The surface this binder covers has two neighboring parts: a helix that displays a tyrosine, an asparagine and two arginines, and a loop that offers histidine, arginine and tyrosine side chains along with its backbone. It belongs to a MarR family transcriptional regulator from Saccharothrix, and the binder is a helical miniprotein of 92 residues.

Target sequence: MDNEPLWSPVEQVYWLFTRAPEATLLPVYRISNRLKIQQPVVVDALRELVTQGRAHAVAGHRYELWGTPERAKQWTNDEPASPRSS

Starting binder: SLAENRNYSEEERELLFSDVKAMLQYLAQFYKKKGDKREERIVKESYAFLEKNKKKFSGASLARLLRVPEKINMNPGLSYEEFFRAMKKLAA

Structure prediction before any mutation:
């Protein structure tokens, strides 16, 4: 139905992180849903973006949140960590 | 009336609805793998309620539903029962 996208999964995920000023950190299920890319493929793309210094994860108890390193650092500074985590 | 949602087009609303569904599908599998049958049931019931009541959710209410899990995700003591309660209130 749709044409195959011209971008690699890596570039599609990165584009999603950088669109619109209201973009937030995103979990894998939301990235997968928005791009129509299977979750394991999204995970592989995220790992590659981390290797390239273009993505970073924020830990959570049910799922990680992913975004650019700048946004991940801002999130960590704005949301205090658990008392056990400094 | 055909008045627009203040902050959300119908296309944006459909994307947000799809996001809430994807979240609940992920969580159902997450809790299934953990063997947490109580949370798995709550999440599956939430999914059924969302599908049954699709037309009762504005874009704003769906955006709000996507923010509730951020709080729950950061606090291991919170249950998705809070999410289900919020969902029922927003659909009322």

All structures and binding outcomes here are computed predictions, and none has been measured in an experiment.

At the start, the binder's second helix lies along the target helix. Binder Asp19 forms salt bridges with target Arg30 and Arg34, binder Ser18, Asp19 and Ala22 meet target Asn33, and binder Met23 and Tyr26 rest on target Tyr29. Further along, binder Leu27, Phe30 and Tyr31 gather around Arg62 of the target loop. From the binder's fourth helix, Asn73 hydrogen bonds to the backbone of target His61, Arg62 and Tyr63.

Each variant carries one or more swaps in the binder and is compared with the template, meaning the best design so far.

Y31E leaves the prediction about level. Binder Tyr31, in the second helix, hydrogen bonds to target Arg62, and glutamate turns this into a salt bridge. Binder Ile72 and Tyr80 also gain contacts with that arginine, but the backbones of binder Asn75 and Leu78 lose their bonds to it, and binder Lys34 brings a like charge close. The gains and losses plausibly cancel, and the template stands.

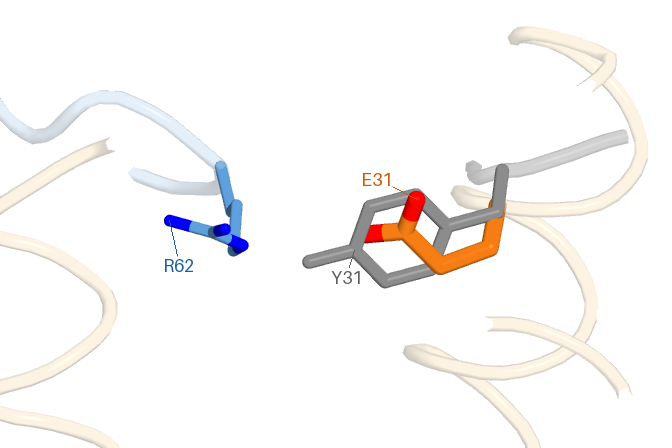
Y31E beside target Arg62, with the old side chain in gray, the new one in orange and the target in blue. These views use one predicted model apiece and draw its polar contacts as dashes; the text counts only contacts that most of the models share.

D19N and F30N, made together in the second helix, are predicted to bind far worse. The variant has no reliable pose. One swap removes the charge that pairs with target Arg30 and Arg34, and the other removes the ring that lies against target Arg62. Either loss could matter, and the pair cannot tell us which does.

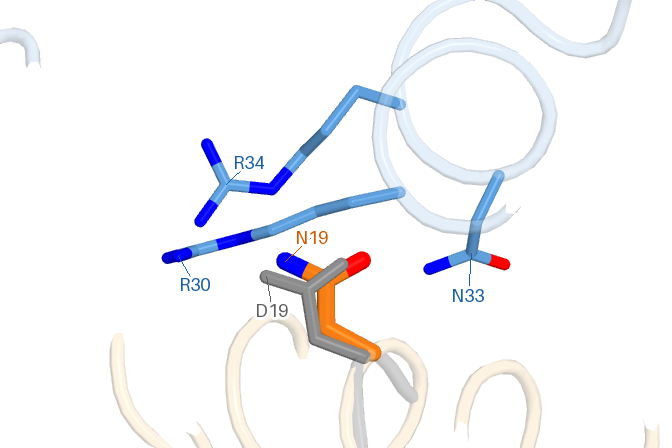
D19N with target Arg30, Asn33 and Arg34, the variant laid onto the template's pose.

A22D comes out far behind in the prediction. Binder Ala22 sits against target Asn33, and with aspartate in its place the binder cannot be positioned with confidence. An acid might seem suited to an arginine-bearing helix, but this spot probably has little room for a larger, polar group.

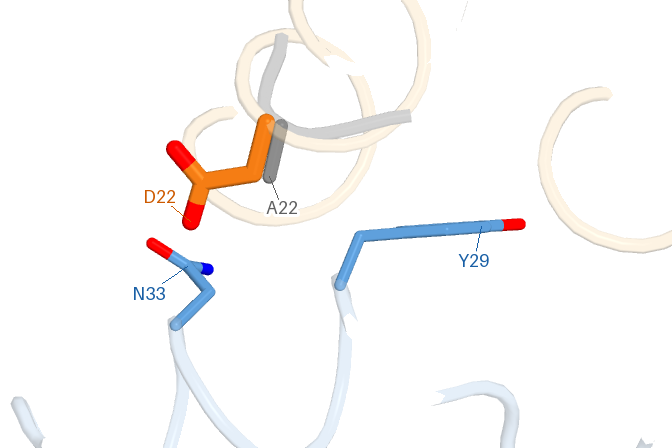
A22D with target Tyr29 and Asn33, the variant superimposed on the template's pose.

Y26G is inferior by the score. Binder Tyr26 spans both parts of the site, contacting target Tyr29 and Tyr63 while hydrogen bonding to the backbone of target Arg62. Glycine offers no side chain for any of this and tends to destabilize helices, which may explain why the pose becomes uncertain.

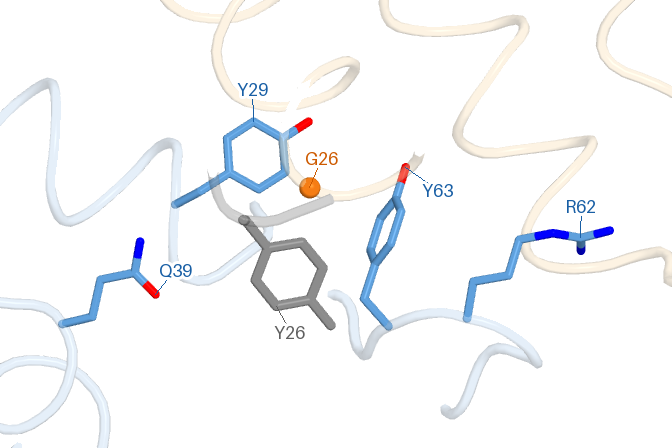
Y26G with target Tyr29, Gln39, Arg62 and Tyr63.

N5E is computed to be favorable. Position 5 lies in the binder's first helix, where neither asparagine nor glutamate touches the target consistently, so contacts do not explain the gain. Glutamate often suits the start of a helix, which is one possible reason. This variant becomes the template.

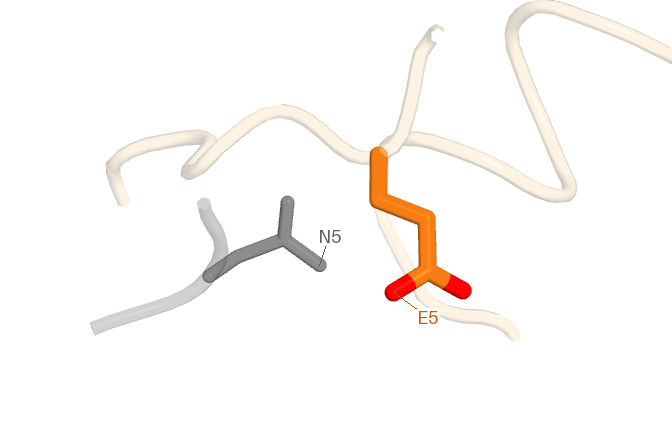
N5E, with the old binder laid onto the new pose and no target residue near enough to draw.

With F30Y, predicted binding is worse. Binder Phe30 lies against target Arg62; tyrosine keeps that contact and adds a hydrogen bond to the backbone of target His61. The contacts reveal no loss, though a hydroxyl must shed water to enter an interface, and the new bond may not repay that cost.

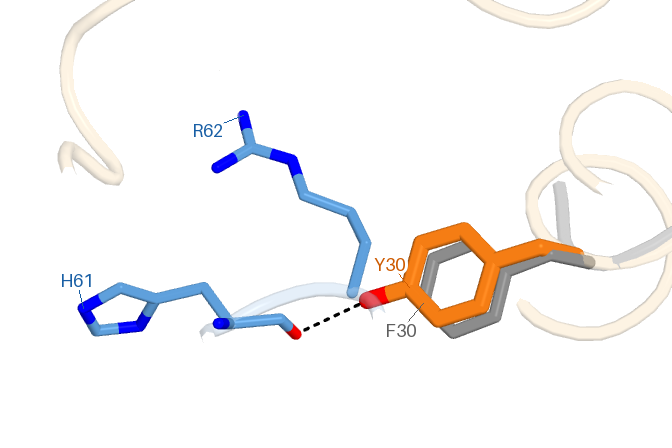
F30Y with target His61 and Arg62.

I72T is far inferior by the score. Binder Ile72, in the fourth helix, hydrogen bonds to target Arg62 through its backbone, and the threonine variant has no dependable pose. Threonine has the same backbone atoms, so the likelier cause is that a smaller, more polar side chain supports this part of the binder less well.

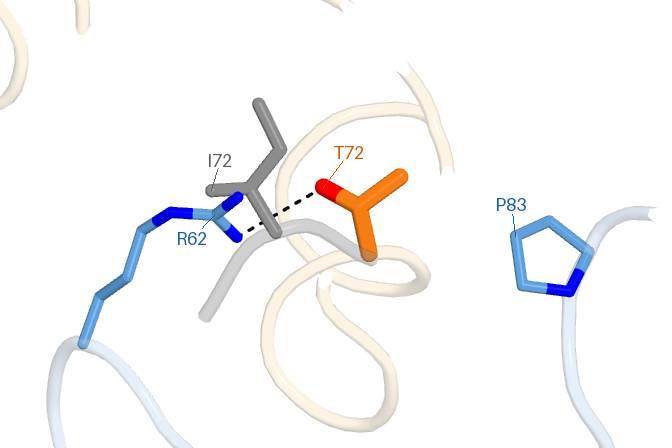
I72T with target Arg62 and Pro83.

R6K comes out behind in the prediction. The swap keeps a positive charge in the first helix, and neither side chain makes a lasting contact with the target. The interface offers no explanation.

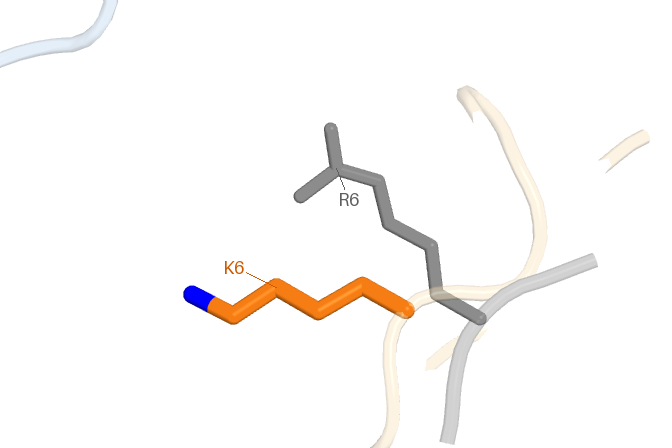
R6K, with no target residue close enough to be shown.

L15V is computed to be unfavorable. Binder Leu15, in the second helix, only grazes target Arg34, whereas valine settles against it. The added contact does not account for the decline; valine's branching close to the backbone, which suits helices poorly, might.

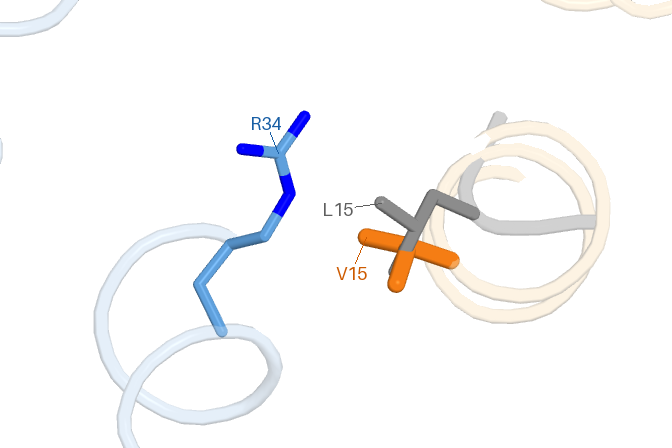
L15V next to target Arg34.

For Y80K, the prediction is much worse binding. Binder Tyr80, in the fifth helix, leans on target Arg62 in this template, and the lysine variant finds no trustworthy pose. An aromatic ring can lie comfortably against an arginine, while a second positive charge is likely to repel it.

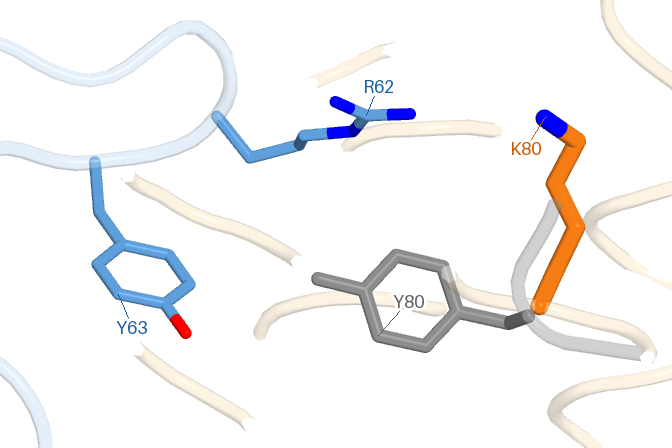
Y80K with target Arg62 and Tyr63, the variant placed on the template's pose.

P69D is predicted to bind better. In the template, binder Pro69 of the fourth helix makes only slight contact with target Tyr63. Aspartate both presses against that tyrosine and hydrogen bonds to it, a plausible source of the gain, since proline's side chain cannot form such a bond. Elsewhere, binder Leu15 closes onto target Arg34 and binder Met74 leaves target Gly60. The template now carries N5E and P69D.

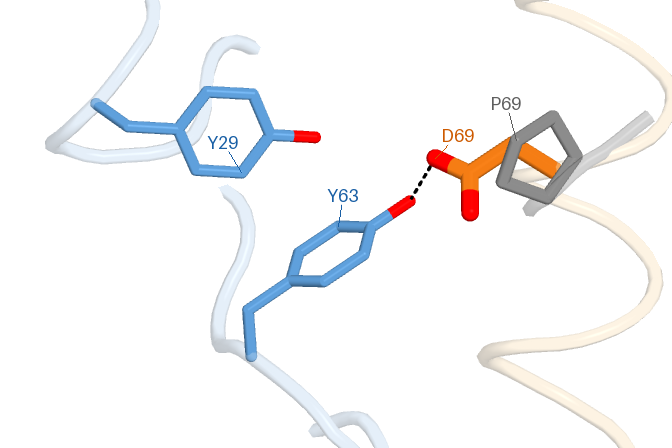
P69D with target Tyr29 and Tyr63.

N75S is essentially neutral by the score. This residue, in the loop after the binder's fourth helix, hydrogen bonds to target Arg62 through its backbone, and serine does the same. The side chain seems to matter little in this exchange, and the template keeps asparagine.

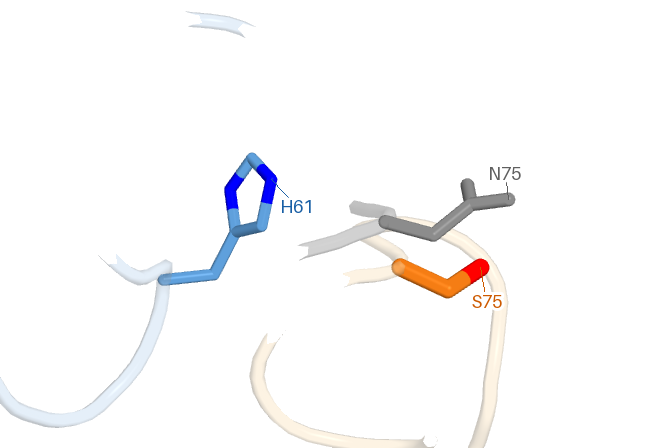
N75S near target His61.

R64E and Y80H together come out ahead in the prediction. Position 64, in the binder's fourth helix, has no stable target contact before or after. Binder Tyr80 by now merely brushes target Arg62 and Tyr63, and histidine brushes only Arg62.

The larger changes are nearby. Binder Asp69 gains a salt bridge with target Arg62, and its backbone now hydrogen bonds to both Arg62 and Tyr63, although it no longer presses on the tyrosine. Binder Tyr31 and Ile72 lose their hydrogen bonds to the arginine. A more negative binder may suit this arginine-rich site, but neither swap can be credited alone. Both join the template.

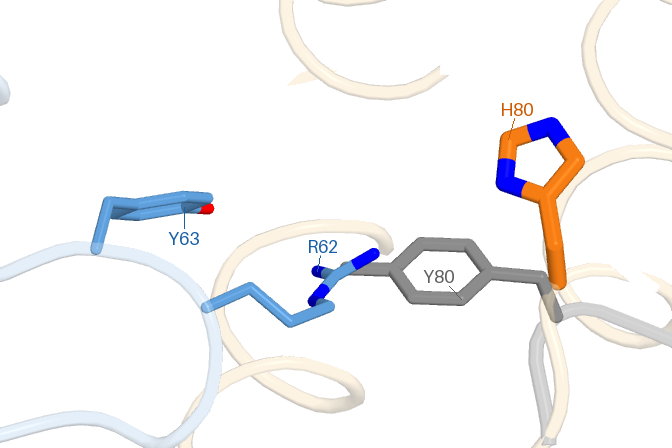
Y80H with target Arg62 and Tyr63.

L66V makes no appreciable difference to predicted binding. Leucine and valine at this fourth-helix position both just skim target Arg30, so there is probably little to gain or lose. Leucine stays.

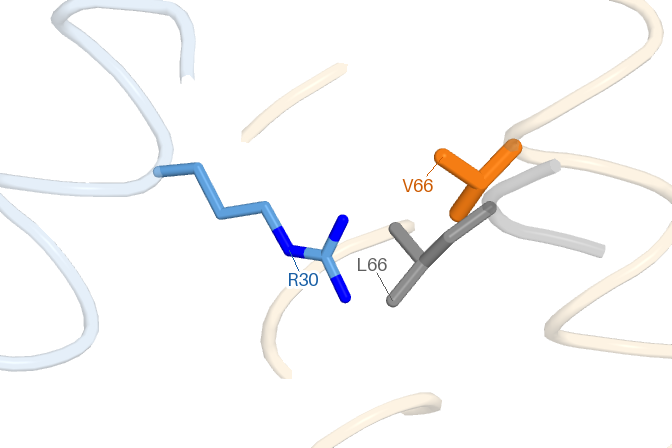
L66V beside target Arg30.

A22N is computed to be strongly unfavorable. Asparagine hydrogen bonds to target Asn33, where alanine simply rests against it. However, binder Asp19 loses its close fit to target Arg34, binder Tyr26 comes off target Arg62, and the backbone of binder Asp69 loses its bond to target Tyr63. Taken with A22D, this suggests that a larger polar residue here disturbs the seating of the whole binder.

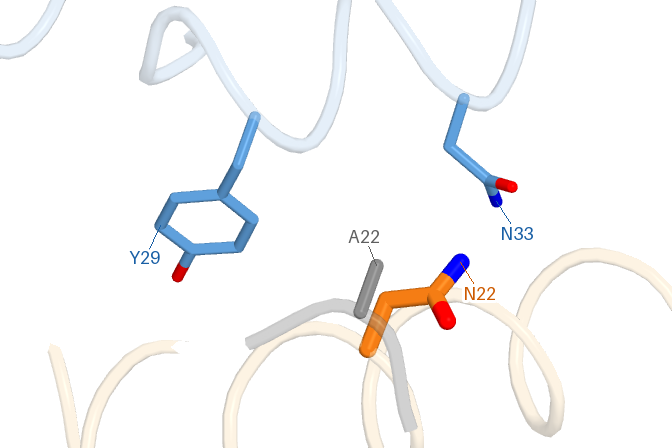
A22N with target Tyr29 and Asn33.

Y26N is predicted to bind worse. In the current template, binder Tyr26 contacts target Tyr29, Arg62 and Tyr63 and bonds to the Arg62 backbone; asparagine retains only the Tyr29 contact. Binder Leu27 picks up a contact with target Tyr63, while the Asp69 backbone loses its bond there. The short amide apparently cannot span the site.

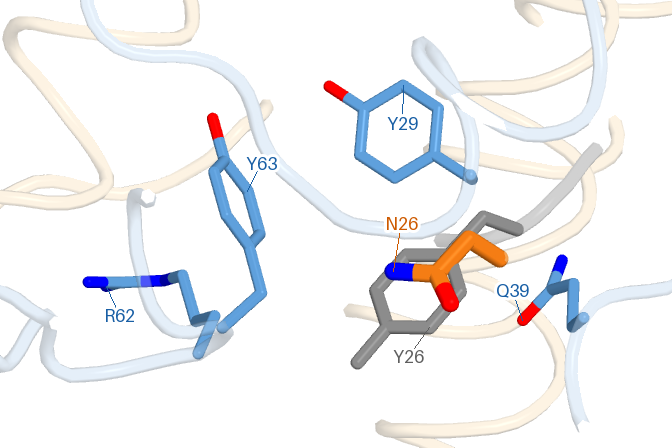
Y26N with target Tyr29, Gln39, Arg62 and Tyr63.

Y26Q comes out behind in the prediction. Glutamine is longer than asparagine, yet it too reaches only target Tyr29. Binder Asp19 and Ala22 lose their close fit to target Arg34 and Asn33, respectively, and the Asp69 backbone again loses its bond to target Tyr63. Glycine, asparagine and glutamine all point to a need for tyrosine's size and reach, though they do not separate the ring's role from the hydroxyl's.

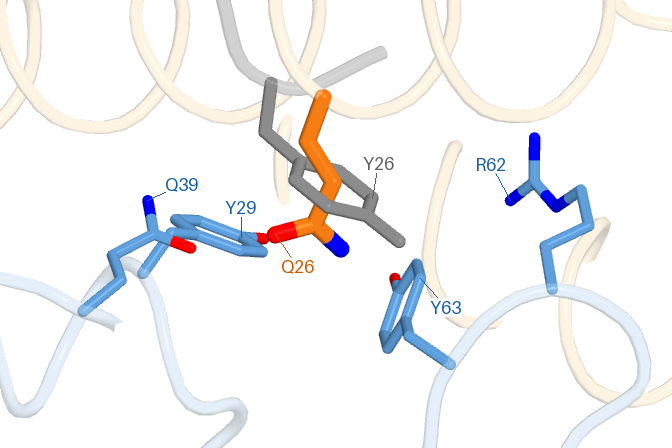
Y26Q with target Tyr29, Gln39, Arg62 and Tyr63.

The best design overall carries N5E, R64E, P69D and Y80H. It is far superior to the starting binder by the score, and its interface is predicted with confidence.

Final binder: SLAEERNYSEEERELLFSDVKAMLQYLAQFYKKKGDKREERIVKESYAFLEKNKKKFSGASLAELLRVDEKINMNPGLSHEEFFRAMKKLAA

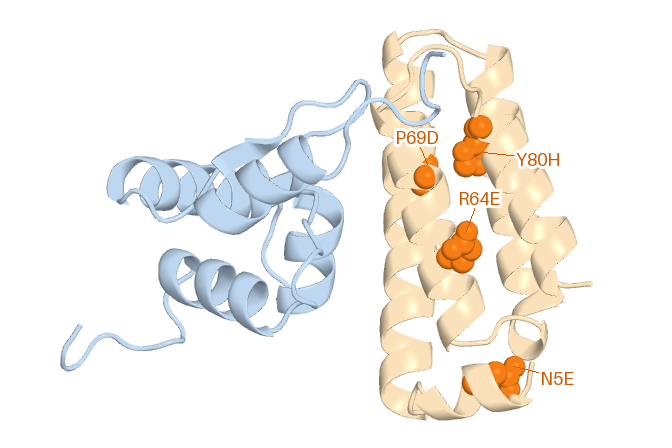
The whole final complex, with the target in pale blue, the binder in pale orange and the side chains that differ from the start as orange spheres.

Along the target helix, the predictions favor a small alanine at binder position 22, against target Asn33, and a tyrosine at 26 that links target Tyr29 to the loop. Binder Asp19 supplies negative charge to target Arg30 and Arg34, although its importance is never tested alone.

At the target loop, they favor surrounding Arg62 with nonpolar side chains, notably binder Phe30 and Ile72, and placing an aspartate at 69, where it can engage both Arg62 and Tyr63. Binder Asn73, never varied, holds the loop's backbone in both the starting and final models. Positions 31, 66 and 75 tolerate the swaps tried, and the final glutamates at 5 and 64 make no steady target contact.

The predictions argue against larger polar residues at 22, smaller ones at 26, threonine at 72 and lysine at 80, next to target Arg62. Even the mild-looking R6K, L15V and F30Y are disfavored. An extra hydrogen bond or salt bridge is no guarantee of better predicted binding to this target, so judge each new contact together with what it displaces.